The target is RNA 2',3'-cyclic phosphodiesterase from Alicyclobacillus.

Target sequence: MHEAQRGEVQRGEGRRLFFGIALPDTLKQSLGRMQQALQRSGVAAGNWSDPSLFHITVLFLGQRPEEERERLVEAGARAASLASPFELTLGTLGVFERNRILWMGLAENDGMASLRQLHAAVQRAVGALELRDWQLDTRRYQPHLTLARKLDVRTFQALDVPSDIEDAGRGGVRMFPVEQLCLFESTRMAGKLTYPVVKAFPLG

Starting nanobody, numbered sequentially along the chain: QVQLQESGGGLVQAGGSLRLSCAASGNTILIFYMGWYRQAPGKEREFVAGIFIDLTSYADSVKGRFTISRDNAKNTVYLQMNSLKPEDTAVYYCAAQGIRRGSLYWGQGTQVTVSS

Folding the sequences together gives this model.
């Protein structure tokens, strides 16, 4: 018989969903060049994210049955209607050491506050659906943009640059607008990971 | 340590041009952002122009008049300032941002004075 339960169920993985924020294509391309520069400088990782997949996750949903799709779309629309467009500013690189994830952070400014509010709104709207076998993630929301997984943390930590603490809130140069929330599907097409947009929800 | 040195400031008549330079030296390998900021007397320092990797950004007040560019081999950023106005008078500061910390490295500033 076939690879029993998991092989058949996971084929096409068209039901793995998350709410997130898309990035402009030009920013994705520039971050891809940053990945290349990091690699040339000796940073090693087992999996550098494909720049076409760059995003900021708002709420991860995991594998969800198809019958939940319309309810999730309605929840996304409700959450988005409660927010206004805002801007995010890229911050600095960081690491989730236990998970071995290299990420680009976001500046702690008004845009970050708006993002945290959007996350809370999405979390409440989805929670109200009482989805079967889905549990609220109680961990602190740490918005970020993943650049690499299976990071060799030591190679990143070896990049020691001096820092001064100063408020950078004066019109960050790496700002980009957030005008919509997206529901993404995480799936493989011809073996390649892709994140097609199931639905985009204008904010406001 | 990263050191930023501005040059190219001076006195110029309205309508004129200046080209500012900012050279980064020291441990510069992973400086992905450099930019120009300015501070007029009695005002807060404000963003003028910046370059993140290859993406340029400008304050609305300078779009079309100023151009930022970068020589990656020399870790030097330039600000070509055309059609200068008296309100462009300020101390211009170069800034750079490191990869793991949110703070900016600042130069000492160069004075630009535009007379009418």
């Amino acid at each position: 018989m076939h690879e029993a339960q998991r092989g058949e169920v996971q084929r096409g993985e068209g039901r793995r969903l998350f709410f997130g924020i898309a990035l402009p294509d030009t920013l994705k391309q520039s971050l891809g060049r940053m990945q290349q520069a990091l690699q040339r400088s000796g940073v090693a990782a087992g999996n550098w994210s494909d720049p076409s997949l760059f995003h900021i996750t708002v709420l991860f949903l995991g594998q969800r049955p198809e019958e939940e799709r319309e309810r999730l779309v309605e929840a996304g629309a409700r959450a988005a209607s409660l927010a206004s467009p805002f801007e995010l500013t890229l911050g600095t690189l960081g690491v989730f050491e236990r998970n071995r994830i290299l990420w680009m952070g976001l500046a702690e400014n008004d845009g970050m506050a708006s993002l945290r509010q959007l996350h809370a709104a999405v979390q409440r709207a989805v929670g109200a659906l009482e989805l079967r076998d889905w549990q609220l993630d109680t961990r602190r929301y740490q918005p970020h943009l993943t650049l690499a997984r299976k990071l060799d943390v030591r190679t990143f930590q070896a990049l020691d640059v001096p820092s001064d603490i100063e408020d950078a809130g004066r019109g960050g140069v790496r700002m980009f607008p957030v005008e919509q929330l997206c529901l993404f599907e995480s799936t493989r097409m011809a073996g390649k990971l892709t994140y097609p947009v199931v639905k985009a929800f204008p904010l406001g | 340590q990263v050191q930023l040195q501005e040059s190219g400031g001076g006195l110029v008549q309205a309508g004129g041009s200046l080209r500012l330079s900012c050279a980064a030296s020291g441990n510069t390998i992973l400086i992905f952002y450099m930019g120009w900021y300015r501070q007029a007397p009695g005002k807060e320092r404000e963003f003028v122009a910046g370059i993140f990797i290859d993406l340029t950004s400008y304050a609305d007040s300078v779009k079309g008049r100023f151009t930022i560019s970068r020589d990656n081999a020399k870790n030097t950023v330039y600000l070509q300032m055309n059609s200068l106005k008296p309100e462009d008078t300020a101390v211009y500061y170069c800034a750079a941002q490191g990869i793991r910390r949110g703070s900016l490295y600042w130069g000492q500033g160069t004075q630009v004075t535009v007379s009418s």

All structures and binding effects here are computed, not measured.

The first design mutates the binder's tyrosine 33 to tryptophan, arginine 100 to serine and serine 103 to tyrosine. According to the prediction, it is worse at holding the target. Arg100 in CDR3 lies against the target's Phe156, hydrogen-bonds to the Leu159 backbone and forms a salt bridge with Asp160; the short, neutral serine reaches only Asp160. Trp33 trades the target's Val173 for Gly172 and Arg174, and Tyr103 only grazes the surface. Losing arginine's reach and charge is a plausible cost, though the mutations cannot be separated. The starting sequence remains the baseline.

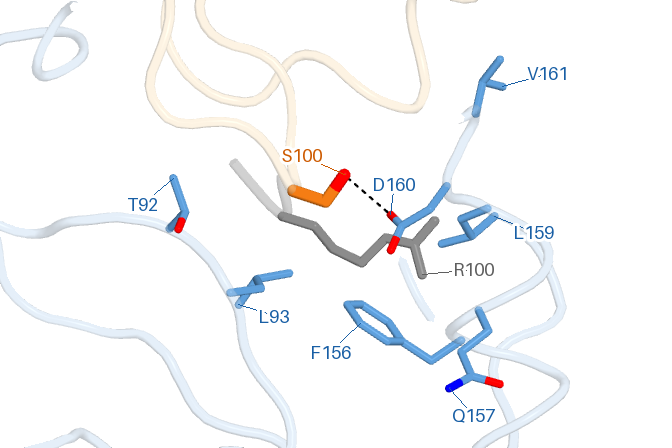
Arginine 100 to serine near the target's Phe156, Leu159 and Asp160, with the old side chain gray, the new one orange and target residues blue. Throughout, dashed lines are the polar contacts of just the one model drawn; the discussion ignores those that don't recur across predictions.

With isoleucine 29 to alanine, in CDR1, engagement with the target likely intensifies. The isoleucine only brushes the target's Ser41, and alanine makes no lasting contact. Elsewhere, the binder's Asn27 gains the target's Asp160, and its Arg101 gains Asp164. Trimming a large, little-used side chain may let the loops settle closer. Ala29 enters the baseline.

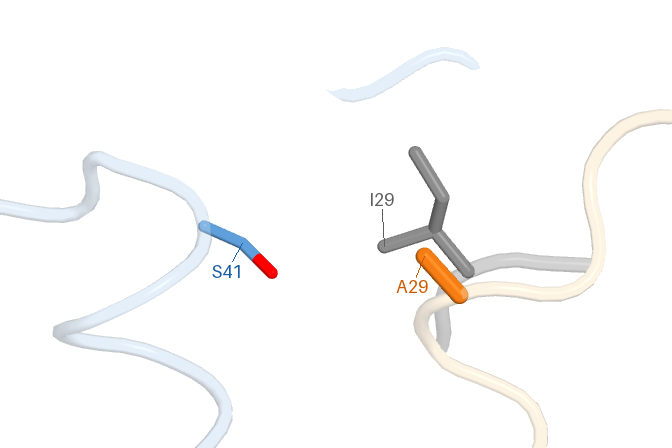
Isoleucine 29 to alanine beside the target's Ser41.

Next comes serine 103 to threonine, which is predicted to bind more weakly than the baseline. Serine hardly reaches the target's Ile165, whereas threonine rests against Ile165, Glu166 and Ala168. The added contact does not explain the loss, and serine stays.

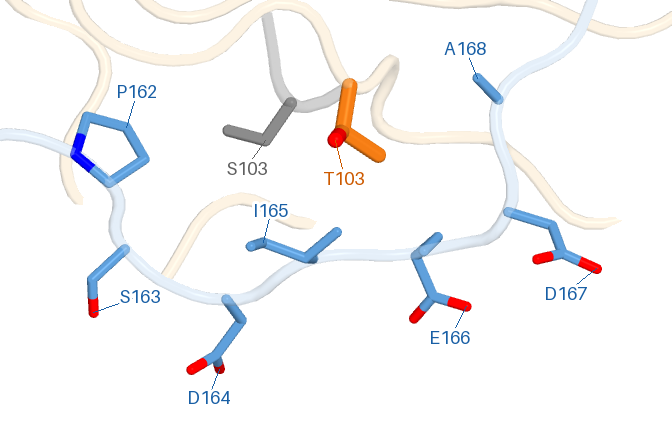
Serine 103 to threonine by the target's Ile165, Glu166 and Ala168.

For aspartate 54 to glycine, leucine 55 to phenylalanine and tyrosine 105 to leucine, predicted affinity decreases sharply. No reliable binding mode emerges, so only the old contacts can be read. In CDR2, Asp54 hydrogen-bonds to the target's Ser30 and pairs with its Arg33, while Leu55 covers Thr26, Leu27 and Ser30 on the same helix. The binder's Tyr105 sits on the target's Pro162. Disturbing neighboring polar and nonpolar anchors together may be too much, and the baseline stands.

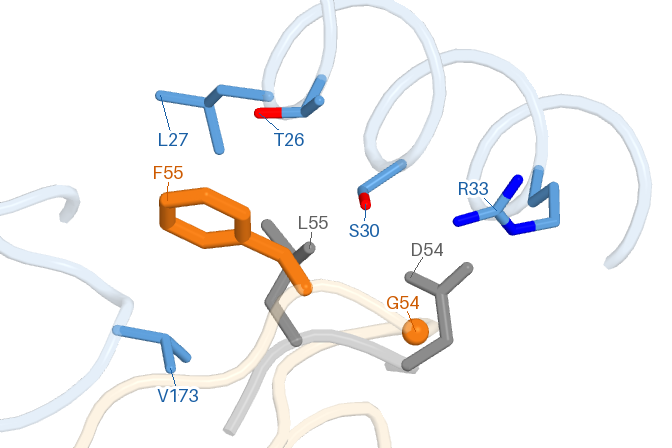
Leucine 55 to phenylalanine and aspartate 54 to glycine, with the target's Thr26, Leu27, Ser30 and Arg33.

Mutating threonine 56 to proline and serine 57 to aspartate renders the binder more potent in the prediction. Thr56 has no stable contact and Ser57 skims the target's Val173; both replacements lightly touch its Arg174. Proline may stiffen CDR2, and aspartate puts negative charge near that arginine, although no salt bridge appears. The binder's Leu30 also gains the target's Val161. Both mutations are kept.

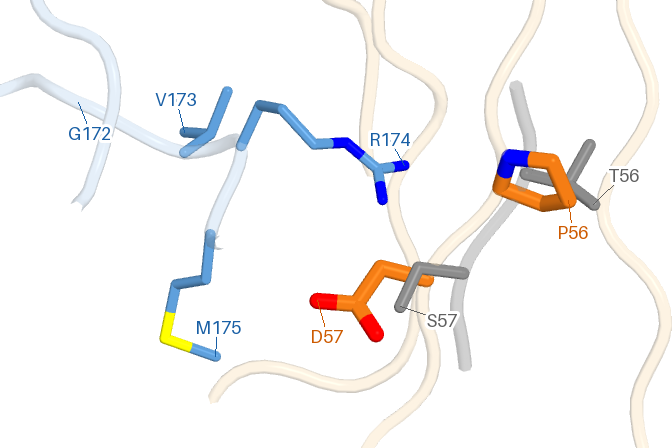
Serine 57 to aspartate and threonine 56 to proline near the target's Val173 and Arg174.

For isoleucine 31 to valine with isoleucine 99 to leucine, the model gives greatly impaired binding. Neither residue at binder position 31 holds a contact. Ile99, however, packs against the target's Leu93 and pairs with it backbone to backbone, whereas Leu99 here merely grazes Thr92 and Leu93. The binder shifts, and its Leu30 loses the target's Ala37 and Val161. The lost backbone pairing may contribute, and neither mutation is retained.

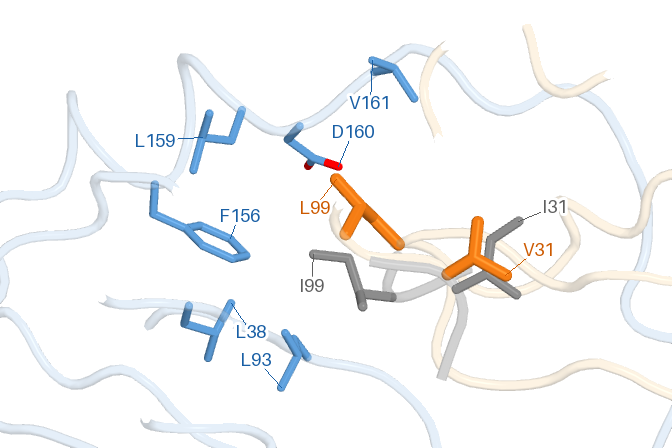
Isoleucine 99 to leucine and isoleucine 31 to valine, with the target's Leu38, Leu93 and Leu159.

Isoleucine 53 to valine, serine 103 to threonine and leucine 104 to threonine together make the binder worse at holding the target, according to the prediction. Valine, a carbon shorter, keeps the target's Ser30 but loses Met34. The two threonines make only glancing contacts along the target's loop from Ser163 to Asp167, where their predecessors also do little. Thinner packing on the helix is one possible cost. The baseline is unchanged.

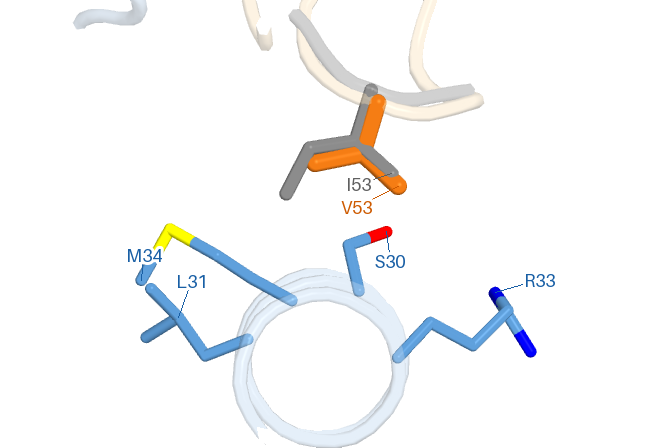
Isoleucine 53 to valine against the target's Ser30 and Met34.

When isoleucine 53 to valine is combined with isoleucine 99 to leucine and leucine 104 to threonine, engagement likely fades markedly. Val53 again loses the target's Met34, but Leu99 preserves the backbone pairing with Leu93, and Thr104 adds a hydrogen bond to the Glu166 backbone. The binder nevertheless moves, shedding contacts with the target's Pro162 and Ala37. The backbone pairing alone is apparently not enough, and the design is set aside.

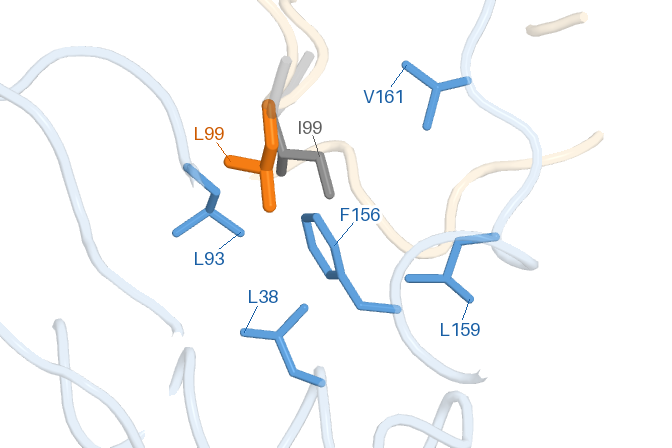
Isoleucine 99 to leucine near the target's Leu93, Phe156 and Leu159.

The next design carries just isoleucine 99 to leucine and leucine 104 to threonine, and it is predicted to bind far more weakly than the baseline. Leu99 holds the target's Leu93 and adds Met34, while Thr104 again bonds to the Glu166 backbone. The binder still shifts and loses the same Pro162 and Ala37 contacts. So the large drop does not require Val53, and it may reflect how this CDR3 seats the whole domain. Neither mutation is kept.

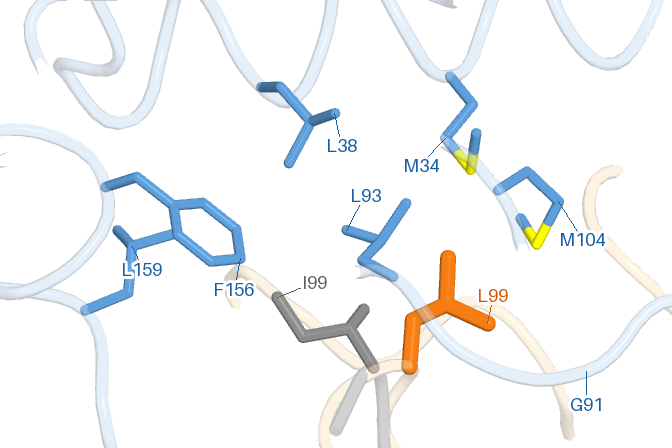
Isoleucine 99 to leucine among the target's Met34, Leu93 and Met104.

With phenylalanine 32 to tyrosine and glycine 102 to asparagine, predicted affinity falls steeply. Phe32 in CDR1 lies on the target's Met34 and Ala37. Tyrosine keeps Met34 and hydrogen-bonds to Thr92 and the Gly91 backbone, but gives up Ala37. Asn102 presses on the target's Thr92, which glycine barely reaches, and the binder's Phe52 loses Met34. The new polar contacts may not repay the disturbed hydrophobic packing, so the baseline holds.

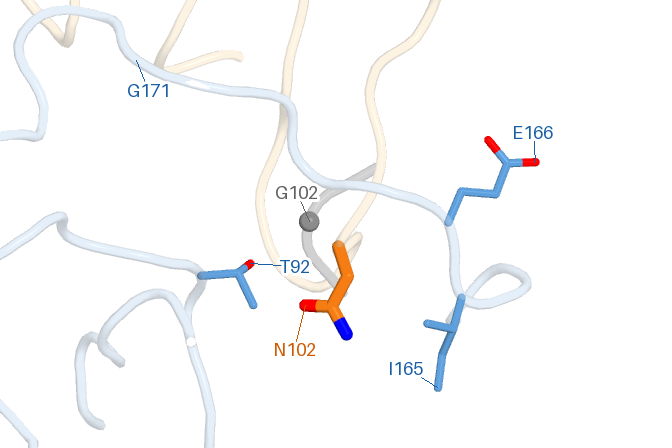
Glycine 102 to asparagine near the target's Thr92 and Gly171.

Leucine 30 to tyrosine with arginine 100 to leucine renders the binder much less potent in the model. Leu30 spans the target's Ala37, Leu38, Ser41, Leu159 and Val161; the bulkier tyrosine retains only Leu159 and Val161. Leu100 finds nonpolar partners but cannot make arginine's hydrogen bond to the target's Phe156 backbone, and the pose changes. As with serine earlier, replacing Arg100 accompanies a loss without being proven its cause. Both original residues stay.

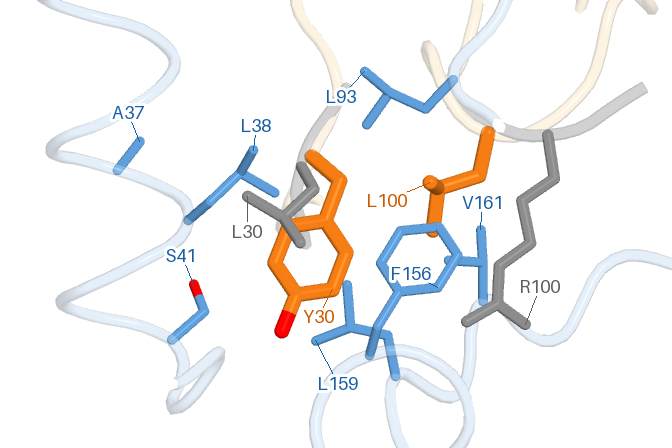
Arginine 100 to leucine and leucine 30 to tyrosine, with the target's Leu38, Phe156, Leu159 and Val161.

For isoleucine 53 to valine, glycine 98 to aspartate and isoleucine 99 to leucine, the model returns improved binding. The binder shifts, and Leu99 keeps its backbone pairing with the target's Leu93 while reaching Val173. The binder's Phe32 gains Leu38, and its Arg100 gains Phe156 packing and a hydrogen bond to Gln157. Val53 only skims the helix, and Asp98 has no persistent contact. Since Val53 and Leu99 fared badly alongside Thr104, their setting appears to matter; replacing a flexible glycine may shape CDR3 to suit the leucine. All three join the baseline.

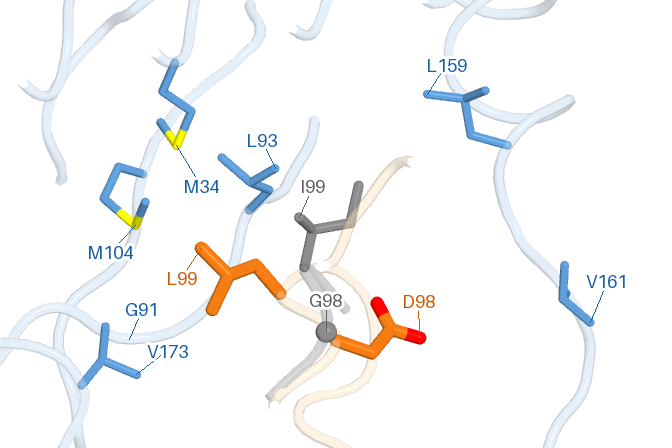
Isoleucine 99 to leucine and glycine 98 to aspartate near the target's Leu93, Met104 and Val173.

According to the prediction, alanine 29 to leucine with glycine 102 to asparagine weakens the hold on the target. Ala29 by now rests on the target's Leu159, whereas leucine only brushes Ser41, much as the original isoleucine did. Asn102 adds little beyond a light touch on the target's Asp167. This fits a preference for a small residue at 29, although Asn102 also appeared in an earlier weaker design. Alanine and glycine remain.

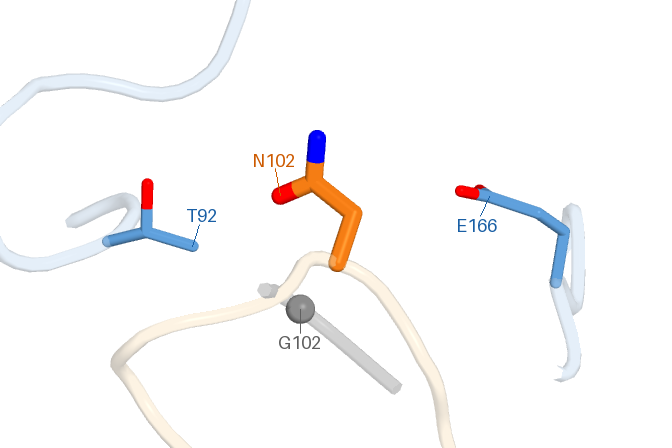
Glycine 102 to asparagine by the target's Thr92 and Glu166.

With phenylalanine 32 to leucine, tyrosine 33 to asparagine and phenylalanine 52 to valine, engagement likely fades drastically, and the model cannot place the binder with confidence. In the baseline, Phe32 covers the target's Met34, Ala37 and Leu38, and Tyr33 its Val173. Phe52 bridges helix and strands, touching the target's Leu27, Leu31, Leu90, Met104, Val173 and Arg174. Smaller side chains probably cannot fill this broad, largely hydrophobic surface. The aromatics stay.

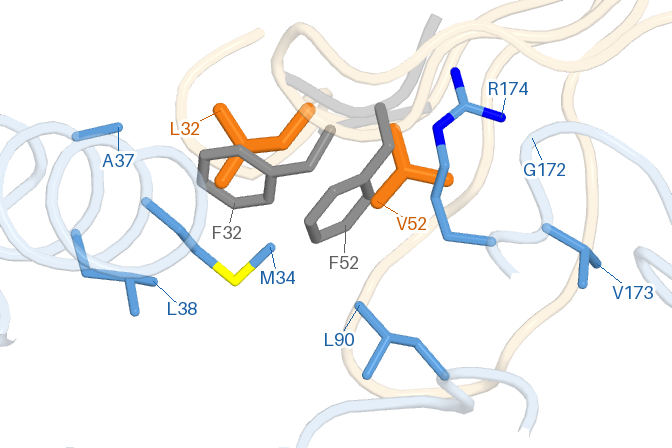
Phenylalanine 52 to valine and phenylalanine 32 to leucine, with the target's Met34, Leu38, Leu90 and Val173.

Leucine 55 to phenylalanine, on its own, is predicted to bind more weakly than the baseline. Leucine touches the target's Thr26, Leu27, Ser30 and Arg174; the ring keeps only Thr26 and Leu27. Other binder aromatics gain contacts without making up the difference. A branched aliphatic side chain seems to fit better between helix and strand, and leucine is retained.

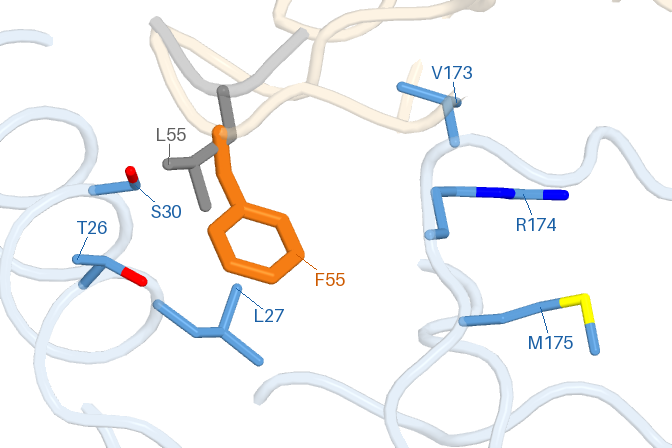
Leucine 55 to phenylalanine among the target's Thr26, Leu27, Ser30 and Arg174.

For leucine 30 to arginine, tyrosine 33 to phenylalanine and aspartate 54 to glycine, computed affinity decreases greatly, leaving no trustworthy complex. The mutations put a charge where Leu30 meets the target's Leu159, remove the hydroxyl from the ring on Val173, and delete the carboxylate that binds Ser30 and Arg33. Both designs with Gly54 lose a defined pose, which casts suspicion on it without isolating it. The baseline carries on.

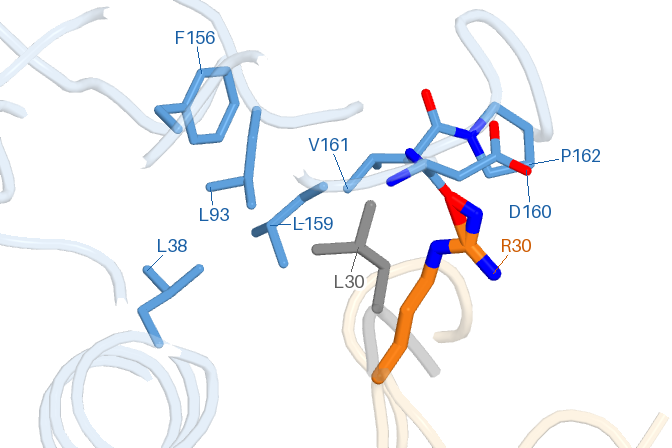
Leucine 30 to arginine near the target's Leu38, Leu159 and Val161.

Tyrosine 105 to glycine renders the binder less potent in the prediction. The tyrosine lies on the target's Ile165, which glycine cannot reach. The binder's Arg101 also loses its salt bridge to Asp160, and its Arg100 moves from Gln157 toward Leu159 and Val161. The ring may both cover the target and brace CDR3, and it stays.

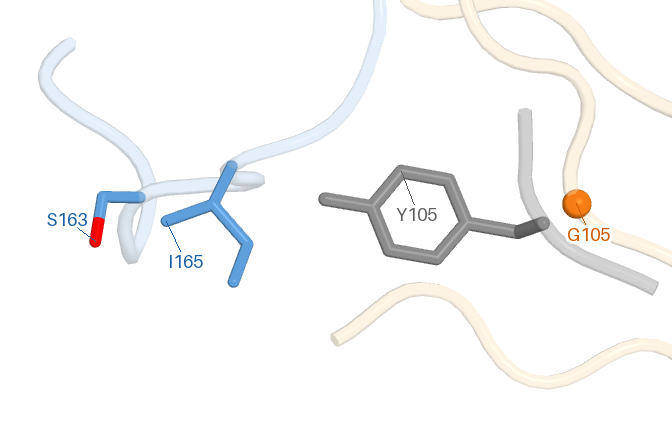
Tyrosine 105 to glycine beside the target's Ser163 and Ile165.

For glutamine 97 to isoleucine with serine 103 to threonine, the model indicates improved binding. Gln97 hardly touches the target's Gly171 and Val173, whereas isoleucine sits against Val173, a natural hydrophobic partner. Thr103 firms up the contact with Ile165, and the binder's Leu99 gains the target's Met104. Thr103 alone was unfavorable on an earlier baseline, so Ile97 is the likelier contributor, though the changed surroundings could also suit threonine. Both are kept.

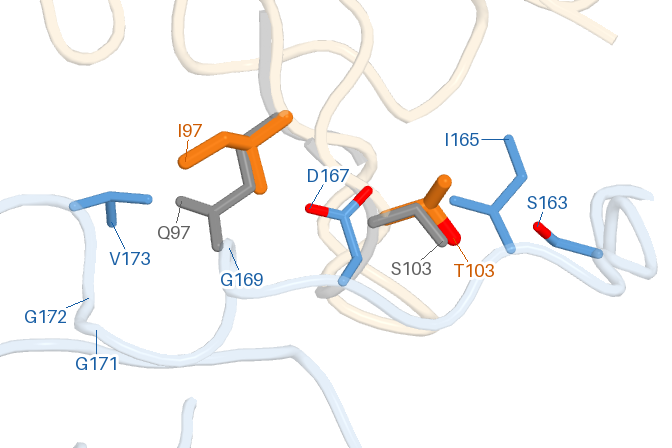
Serine 103 to threonine and glutamine 97 to isoleucine, with the target's Ile165, Gly171 and Val173.

That design is the best overall, with a confidently modelled interface and far better predicted binding than the start. It carries Ala29, Val53, Pro56, Asp57, Ile97, Asp98, Leu99 and Thr103.

Final sequence: QVQLQESGGGLVQAGGSLRLSCAASGNTALIFYMGWYRQAPGKEREFVAGIFVDLPDYADSVKGRFTISRDNAKNTVYLQMNSLKPEDTAVYYCAAIDLRRGTLYWGQGTQVTVSS

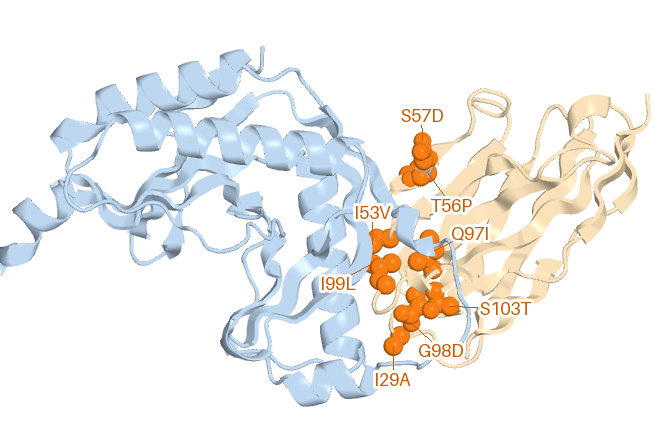
The final complex, with the target pale blue, the binder pale orange and side chains that differ from the start as orange spheres.

Against this target, the predictions favor a hydrophobic center with polar anchors around it. The binder's Phe32 and Phe52 cover the target's helices and adjacent strands, while its Tyr33, Ile97 and Leu99 gather on the target's Val173. Position 99 suits an aliphatic residue paired with the target's Leu93 backbone, with leucine favored only in the company of Val53 and Asp98. At the edges, the preferred binder residues are a small one at 29, leucine at 30 and 55, and a tyrosine at 105 to cover the target's Ile165. The favored charges are complementary: binder Asp54 against target Arg33, binder Asp57 near Arg174, and binder Arg100 and Arg101 around Asp160.

The predictions disfavor a ring at binder position 55 and glycine at 105. With less certainty, because the mutations came in groups, they also disfavor shrinking the central aromatics, removing Asp54 or Arg100, enlarging residues 29, 30 or 102, and placing threonine at 104. Extra contacts or hydrogen bonds are no guarantee of better predicted binding, particularly when they come at the expense of existing packing.